The target is a PucR family transcriptional regulator from Actinomycetes, possibly just one domain of it. The site lies on a helical surface and a neighbouring loop, and the binder is a 118-residue nanobody. All structures and binding outcomes here are computed, and none comes from an experiment.

Target sequence: MIDTSALHSAGTGPPVPAESSVEVDRIRRRFTELSVRAAEEAAGLVRRLLDELAEQLAQPSVPDLGAAVIPDQLAVLVFDIYAAGGGSDLTERLTALRRSLP

Starting nanobody: QVQLQESGGGLVQPGGSLRLSCIASGRTSSIQMIGWFRQVPGKERTFVSGIFFFNDNTYYVNSVKGRFTISRDRAKNTVYLQMNSLKPEDTAVYYCAAIARGLTFDYWGQGTQVTVSS

Predicted structure:
């Protein structure tokens, strides 16, 4: 379970819905369970969503800091999407992504 | 605006230790992440270690895992990089950098030289 309380204090839009937070937590947990090779594969899948969210926010490409950083990078962009008033299908996209991980 | 200032670099023998400090000032409440990067002349800066402020999760590149520890003192607006078991290949200028919005490192310190030499 991640503590997202600090993220909520930084944003100006609505907080991240519980169902999206749960999916981000599940993705983070999955990364801790995977082998190094599987985590690199999972990072590639998550990066596709990261790129879409960054584009939606009109932000530059997400820097490549290694597979281990990916779930926290996702947490930041999910927060930013909701703070900007977006996110109308984001929980469903997060669930689909989680189900696709090895 | 965020301002960052590194300190703690120097000359050390192989196997030695140094602690780098990154003091943040300005709009520090907006900082989401501080990372340490290093640069050898003629090469690009490379990520070394980072700490996300929203959950205090820490990250390390493989070449420094077990030797380097990143931490923060929230009261002092300072992030530390404790570097143990230093090797000649750790010789570089070390920079701290901050993400204040999005995931882009927009704020950089001036750098501090670390030299590991016998």
């Amino acid at each position: 379970m991640i503590d997202t309380s600090a993220l909520h204090s930084a944003g100006t839009g609505p907080p991240v819905p519980a169902e999206s937070s749960v999916e981000v937590d599940r993705i983070r947990r999955r990364f801790t369970e995977l082998s190094v090779r599987a985590a690199e594969e999972a990072a590639g899948l998550v990066r596709r969503l990261l790129d879409e969210l960054a584009e939606q926010l009109a932000q530059p490409s997400v820097p490549d800091l290694g597979a281990a950083v990916i779930p926290d990078q996702l947490a930041v962009l999910v927060f930013d999407i909701y703070a900007a008033g977006g996110g109308s299908d984001l929980t469903e996209r997060l669930t689909a992504l989680r189900r696709s991980l090895p | 605006q965020v301002q960052l200032q590194e300190s703690g670099g120097g000359l050390v023998q192989p196997g030695g230790s140094l602690r780098l400090s990154c003091i943040a000032s300005g709009r520090t409440s907006s900082i989401q992440m501080i990372g340490w990067f290093r640069q050898v002349p003629g090469k690009e800066r490379t990520f070394v270690s980072g700490i996300f402020f929203f959950n205090d999760n820490t990250y390390y590149v493989n070449s420094v895992k077990g030797r380097f520890t990143i931490s923060r003192d929230r009261a002092k607006n300072t992030v530390y990089l404790q570097m143990n078991s230093l090797k000649p290949e750790d010789t570089a200028v070390y920079y701290c950098a901050a993400i204040a919005r999005g995931l882009t490192f927009d704020y950089w310190g001036q750098g501090t030289q670390v030299t590991v030499s016998s």

Both chains are numbered sequentially, without an antibody numbering scheme. The target's loop runs from Gln59 to Leu65, and the helical face from Ala68 to Asp80. In the starting model, the binder's CDR2 lies against that face: Phe52, Phe54 and Tyr59 supply rings, while Asn55, Asn57 and Tyr59 hydrogen-bond to target Asp72. The binder's Met33, Phe47 and Phe105 gather around target Leu65. All mutations are in the binder, each made on the best design so far.

## Design 1: L103A

With L103A, predicted binding is about the same as for the starting design. In CDR3, Leu103 rests against target Val62, Gln73, Val76 and Leu77. Alanine keeps only Val62 and Leu77, but the binder shifts and forms backbone hydrogen bonds from Ala103 to target Gln59 and from Gly102 to target Asp80. These may offset the lost bulk. The starting design stays.

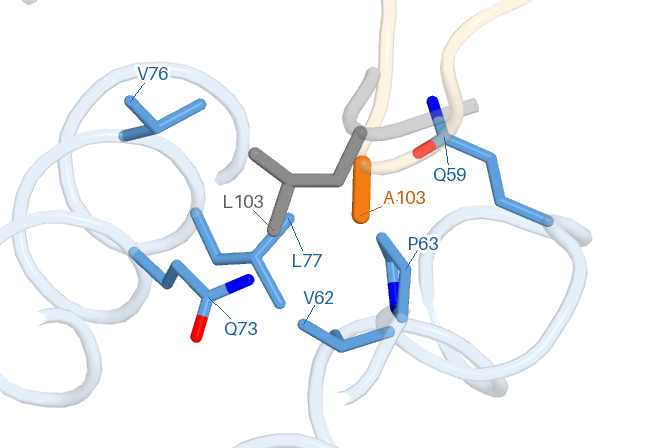
L103A near target Gln59, Val62, Val76 and Leu77, with the old side chain gray, the new one orange and target residues blue. Throughout, dashed lines are the polar contacts of just the one model drawn; a bond that most other predictions lack is treated as absent in the text.

## Design 2: F52A

F52A gives a far worse predicted binder, one that cannot be placed reliably on the target. The Phe52 ring covers target Val69, Asp72 and Val76, which lie on successive helical turns. A methyl group cannot span that distance, so the mutation probably hollows out the middle of the interface.

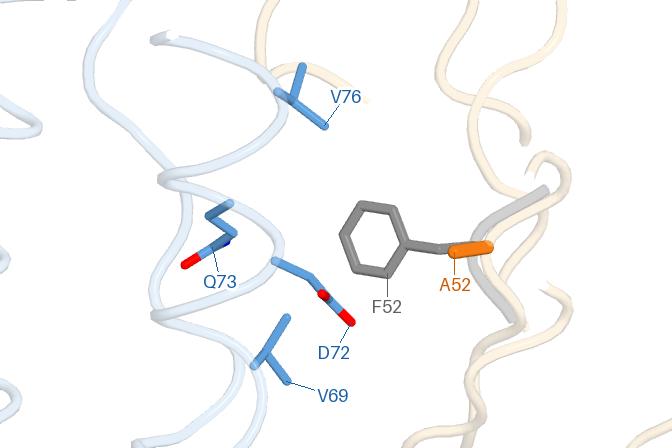
F52A laid onto the earlier design's pose, with target Val69, Asp72 and Val76.

## Design 3: F54I and N55S

The F54I, N55S mutant is predicted to be strongly affinity-reducing, and its position on the target becomes uncertain. In CDR2, Phe54 touches target Leu7, Asp72, Ala75 and Val76, and Asn55 hydrogen-bonds to Asp72. Branched isoleucine may fit poorly and serine may be too short, but their effects cannot be separated.

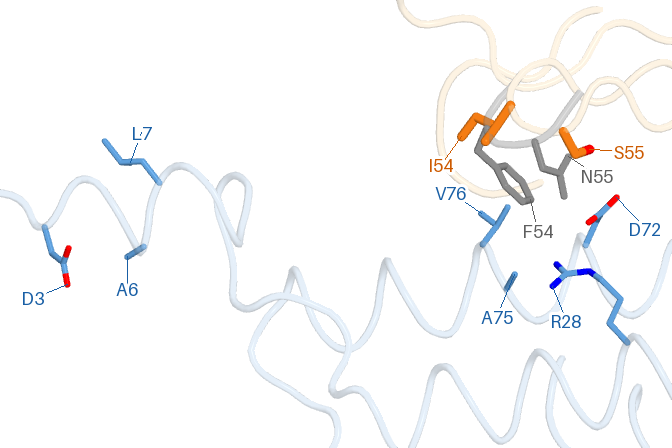
F54I and N55S near target Leu7, Asp72, Ala75 and Val76.

## Design 4: F54H and L103H

Predicted affinity after F54H and L103H stands about level with that of the starting design. The binder shifts, and His54 gives up target Ala75 and Val76 but stays against Leu7 and Asp72, hydrogen-bonding to the latter. His103 keeps target Leu77 and hydrogen-bonds to Gln59. Polar contacts seem to compensate for lost hydrophobic ones, and neither mutation is kept.

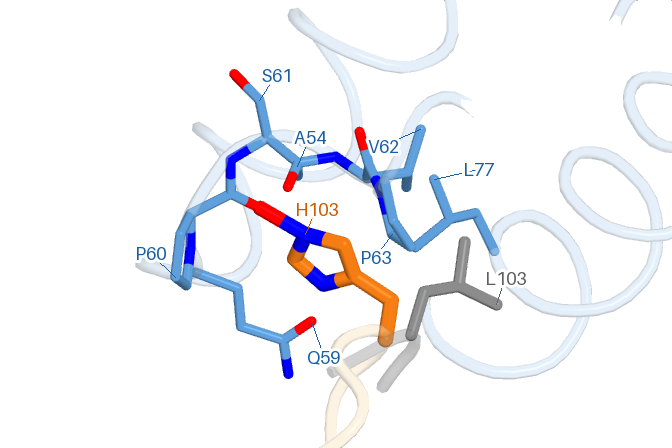
L103H near target Gln59, Val62 and Leu77.

## Design 5: L103A and T104V

In the presence of L103A and T104V, predicted binding appears enhanced. Ala103 again touches target Val62 and Leu77, and the Gly102 backbone bonds to target Asp80. Where Thr104 only grazes target Pro60, Val104 sits against it.

Since L103A alone makes little difference, valine probably supplies the gain, at least alongside alanine. It swaps a hydroxyl for a methyl, which suits proline's nonpolar ring. This becomes the best design so far.

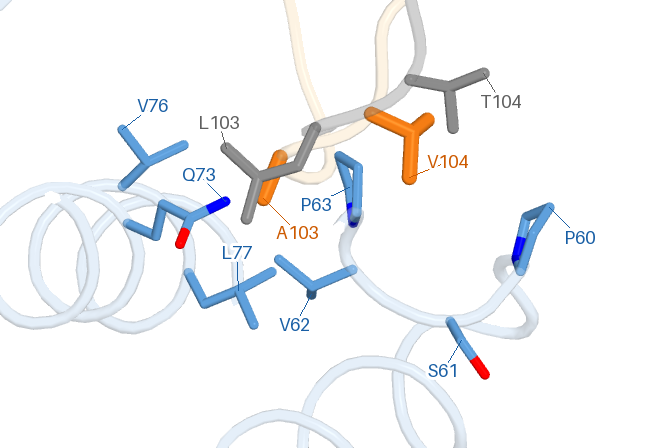
L103A and T104V near target Pro60, Val62 and Leu77.

## Design 6: F54N

Modelled binding by the F54N variant trails that of the best design so far. Phe54 lies across target Asp72, Ala75 and Val76, whereas asparagine makes no lasting contact. Histidine was tolerated here alongside L103H, so the missing ring is a likelier explanation than polarity alone.

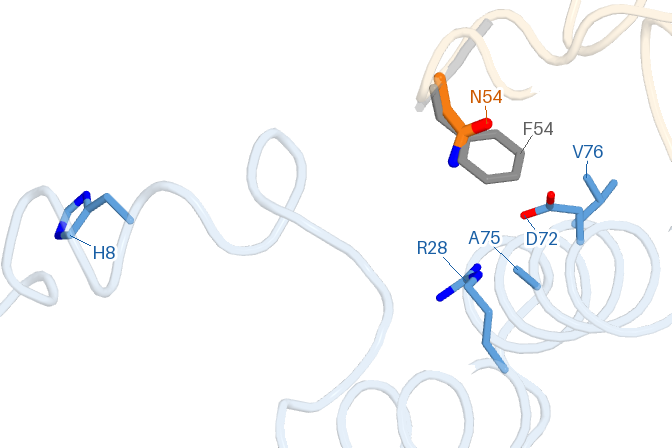
F54N near target Asp72, Ala75 and Val76.

## Design 7: R101D

R101D is a large predicted regression from the best design so far, leaving no dependable binding geometry. Arg101 in CDR3 only brushes target Gln59, Asp80 and Ala83, so lost contacts hardly explain this. Aspartate may be repelled by target Asp80, or it may disturb the shape of CDR3.

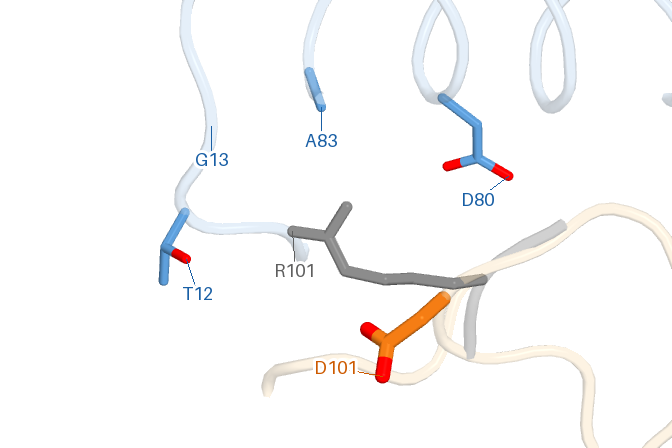
R101D laid onto the earlier design's pose, with target Asp80 and Ala83.

## Design 8: S29R and S30A

S29R with S30A brings essentially no change in predicted binding. Neither CDR1 position holds a steady contact with the target before or after, which fits their apparent tolerance. The mutations are not carried forward.

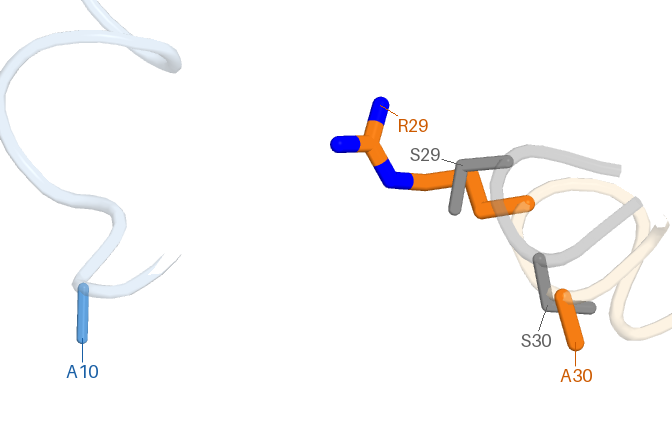
S29R and S30A with target Ala10.

## Design 9: Q32R

The Q32R mutant comes out as affinity-enhancing in the prediction. Gln32 in CDR1 touches target Val76 and hydrogen-bonds to Asp80. Arginine keeps Val76, reaches Leu7 and turns the Asp80 interaction into a salt bridge. The binder's Phe54 also picks up target Ala6 and Leu7, while Gly102 loses its bond to Asp80. The charge pairing is the likeliest benefit, and this is now the best design so far.

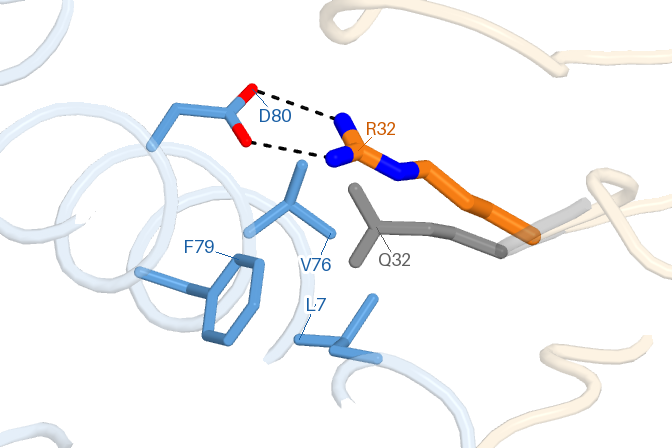
Q32R near target Leu7, Val76 and Asp80.

## Design 10: S29D and G102R

Predicted affinity after S29D and G102R stands above that of the best design so far. Position 29 remains without a steady contact. Gly102 only skims the target, but Arg102 lays its long side chain against target Gln59 and Pro60. The binder's Val104 also settles on Pro60, although Arg32 leaves target Val76 and Phe54 leaves Ala6. The contacts point to Arg102, but neither mutation is tested alone. Both are carried forward.

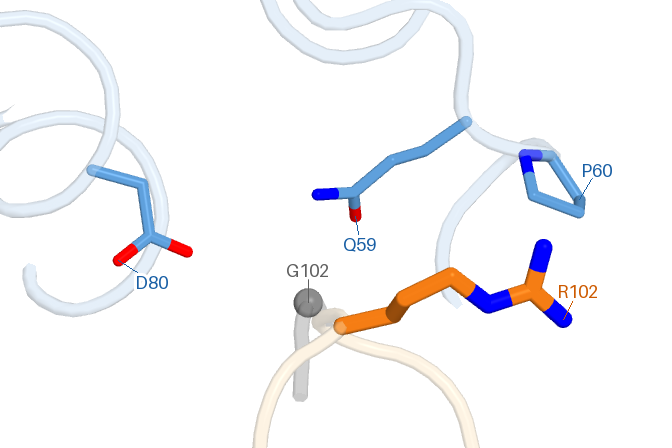
G102R near target Gln59, Pro60 and Asp80.

## Design 11: Y59P and R102N

With Y59P and R102N present, predicted binding appears greatly diminished. Proline at binder position 59 still touches target Ala68 and Val69 but loses tyrosine's contact and hydrogen bond with Asp72. Asn102 scarcely reaches target Gln59, and the binder also loses the Ala103 bond to Gln59, the Val104 contact with Pro60 and the Met33 contact with Leu65. Its hold loosens on both helix and loop, and either mutation could be responsible.

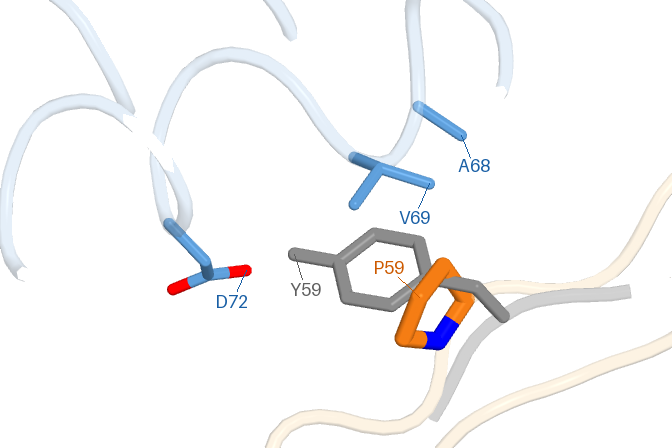
Y59P near target Ala68, Val69 and Asp72.

## Design 12: F52G and Y59N

Predicted binding by the F52G, Y59N variant falls far behind that of the best design so far, and no convincing complex emerges. The mutations remove both rings that cover target Val69 and flank Asp72. Given the F52A result, glycine might be enough to cause this, so we learn little about Asn59 itself.

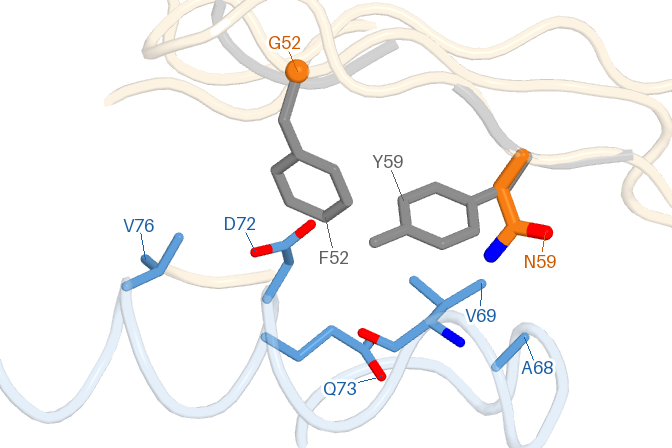
F52G and Y59N laid onto the earlier design's pose, with target Ala68, Val69, Asp72 and Val76.

## Design 13: M33W

M33W marks a steep predicted regression from the best design so far. Met33 in CDR1 touches target Leu65, while tryptophan instead meets Val69 and hydrogen-bonds to Asp72. The binder shifts: Phe47 leaves target Leu65, Phe52 leaves Val69 and Phe54 leaves Asp72. The indole seems too bulky, making its new contacts at the expense of established ones.

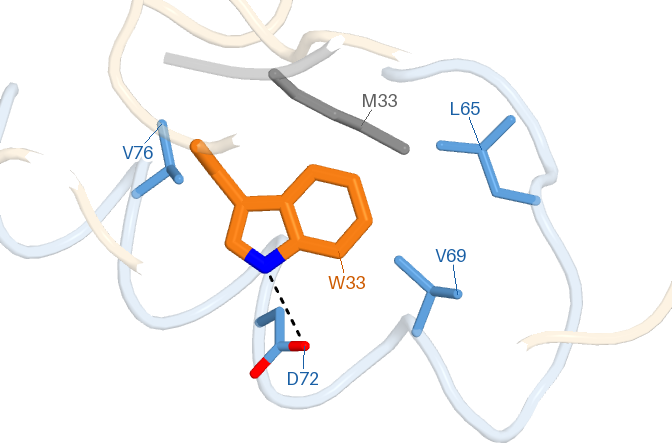
M33W near target Leu65, Val69 and Asp72.

## Design 14: Y59T

Y59T makes a worse binder in the prediction. Threonine keeps target Val69 and hydrogen-bonds to the backbone of Leu65, but loses Ala68 and Asp72. The binder's Phe37, Phe52 and Phe54 also lose target Leu65, Val76 and Ala75, respectively. Tyrosine probably suits this position because it both covers the helix and carries a hydroxyl as far as Asp72.

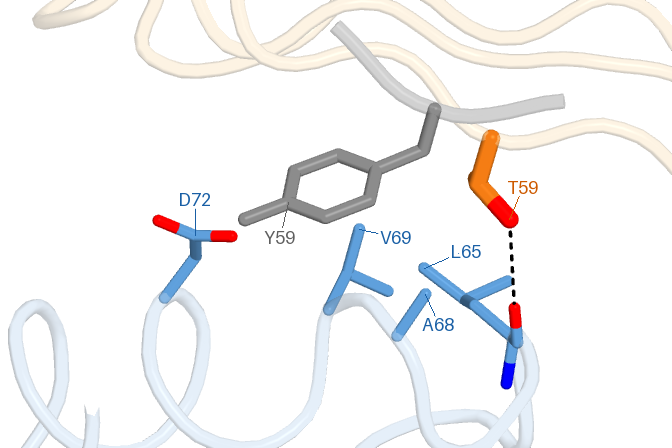
Y59T near target Leu65, Ala68, Val69 and Asp72.

## Design 15: R32L and F105D

The R32L, F105D mutant is computed to be severely affinity-reducing, with no reliable placement on the target. Leucine cannot make Arg32's salt bridge to target Asp80, and aspartate puts a charge where Phe105 in CDR3 meets nonpolar target Pro63 and Leu65. Both are plausible liabilities, and their shares are unknown.

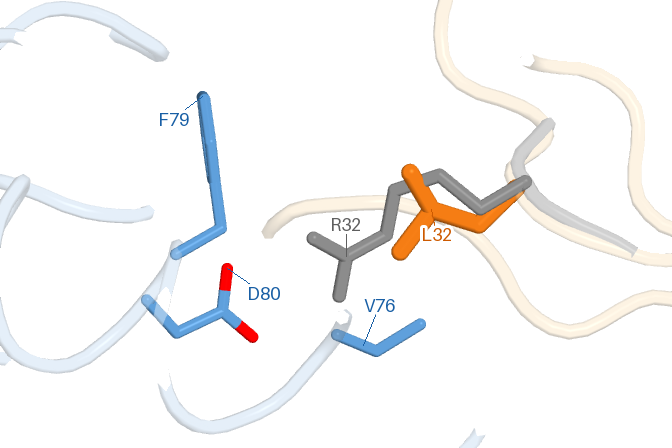
R32L laid onto the earlier design's pose, with target Val76, Phe79 and Asp80.

## Design 16: F52K

Expected affinity after F52K stands far below that of the best design so far, and the binding geometry is again uncertain. Lysine could in principle pair with target Asp72, but it lacks the broad nonpolar face that phenylalanine offers Val69 and Val76. As with alanine, losing that face probably matters most.

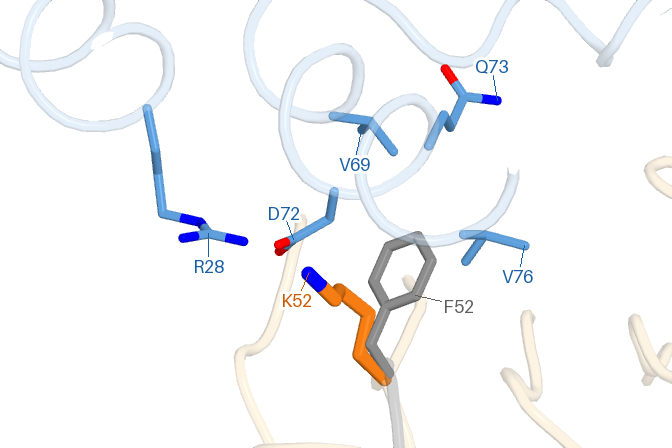
F52K laid onto the earlier design's pose, with target Val69, Asp72 and Val76.

## Design 17: F54L

In the presence of F54L, modelled binding appears diminished. Leucine keeps none of Phe54's steady contacts with target Asp72, Ala75 and Val76, and a new hydrogen bond from the binder's Arg32 to the Val76 backbone does not make up for them. Taken with the asparagine, isoleucine and histidine variants, this suggests that a flat ring matters more here than hydrophobicity.

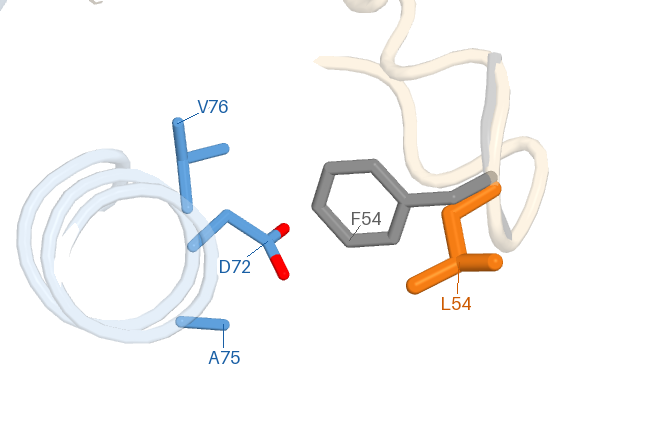
F54L near target Asp72, Ala75 and Val76.

## Design 18: R32F

The R32F variant trails the best design so far in predicted binding. Phenylalanine finds nonpolar partners in target Val76 and Phe79 but forfeits the salt bridge to Asp80. The binder's Phe37 and Val104 also lose target Leu65 and Pro60. As Q32R suggested, pairing with the carboxylate seems the better use of this position.

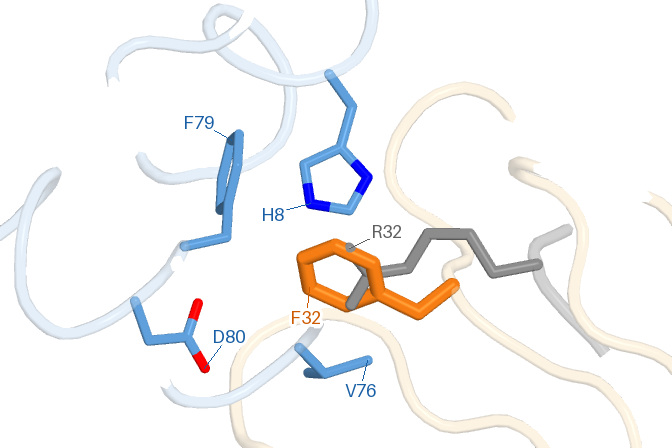
R32F near target Val76, Phe79 and Asp80.

## Design 19: R101P and V104T

R101P with V104T is a large predicted step back from the best design so far. Contacts explain little of it: position 101 hardly touches the target either way, and Thr104 still meets target Pro60, though the binder's Phe37 loses Leu65. Proline may distort CDR3 or, like aspartate, remove a useful positive charge, while threonine may undo the earlier gain at position 104.

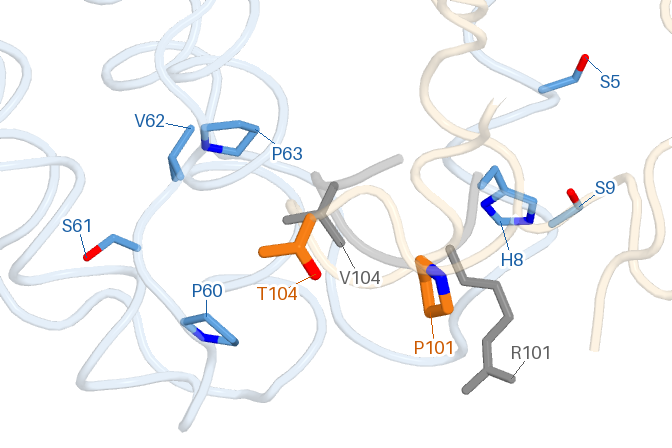
R101P and V104T near target Pro60, Ser61 and Val62.

## What this target wants

The best design overall is design 10, carrying S29D, Q32R, G102R, L103A and T104V. It is predicted to bind far better than the starting nanobody, with a confidently modelled interface.

Its sequence: QVQLQESGGGLVQPGGSLRLSCIASGRTDSIRMIGWFRQVPGKERTFVSGIFFFNDNTYYVNSVKGRFTISRDRAKNTVYLQMNSLKPEDTAVYYCAAIARRAVFDYWGQGTQVTVSS

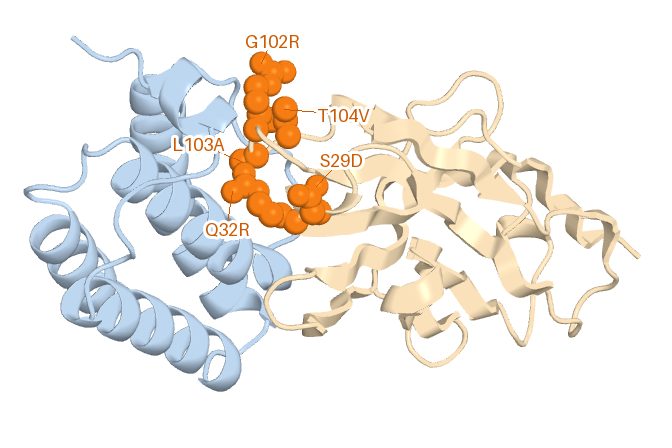
The final complex, with the target pale blue, the binder pale orange and the side chains that differ from the start as orange spheres.

The predictions favor aromatic side chains along the target's helix: phenylalanine at binder position 52 over Val69 and Val76, a flat ring at 54 beside Ala75, and tyrosine at 59 reaching Asp72. The binder's Asn55 and Asn57 also hydrogen-bond to that aspartate, though neither is tested alone. Further along, target Asp80 is best met by arginine at binder position 32.

At the target's loop, the predictions favor mostly nonpolar contact. The binder's Met33, Phe37, Phe47 and Phe105 surround target Leu65, and its Val104 and Arg102 lie against Pro60. Alanine is enough at binder position 103, where the backbone bonds to target Gln59, and positions 29 and 30 appear permissive.

The changes to avoid, on these predictions, are removing the rings at binder positions 52, 54 or 59, crowding position 33 with tryptophan, and giving up the salt bridge at 32. Arg101 is also best retained despite its faint contacts, since both designs that replace it are predicted to bind far worse.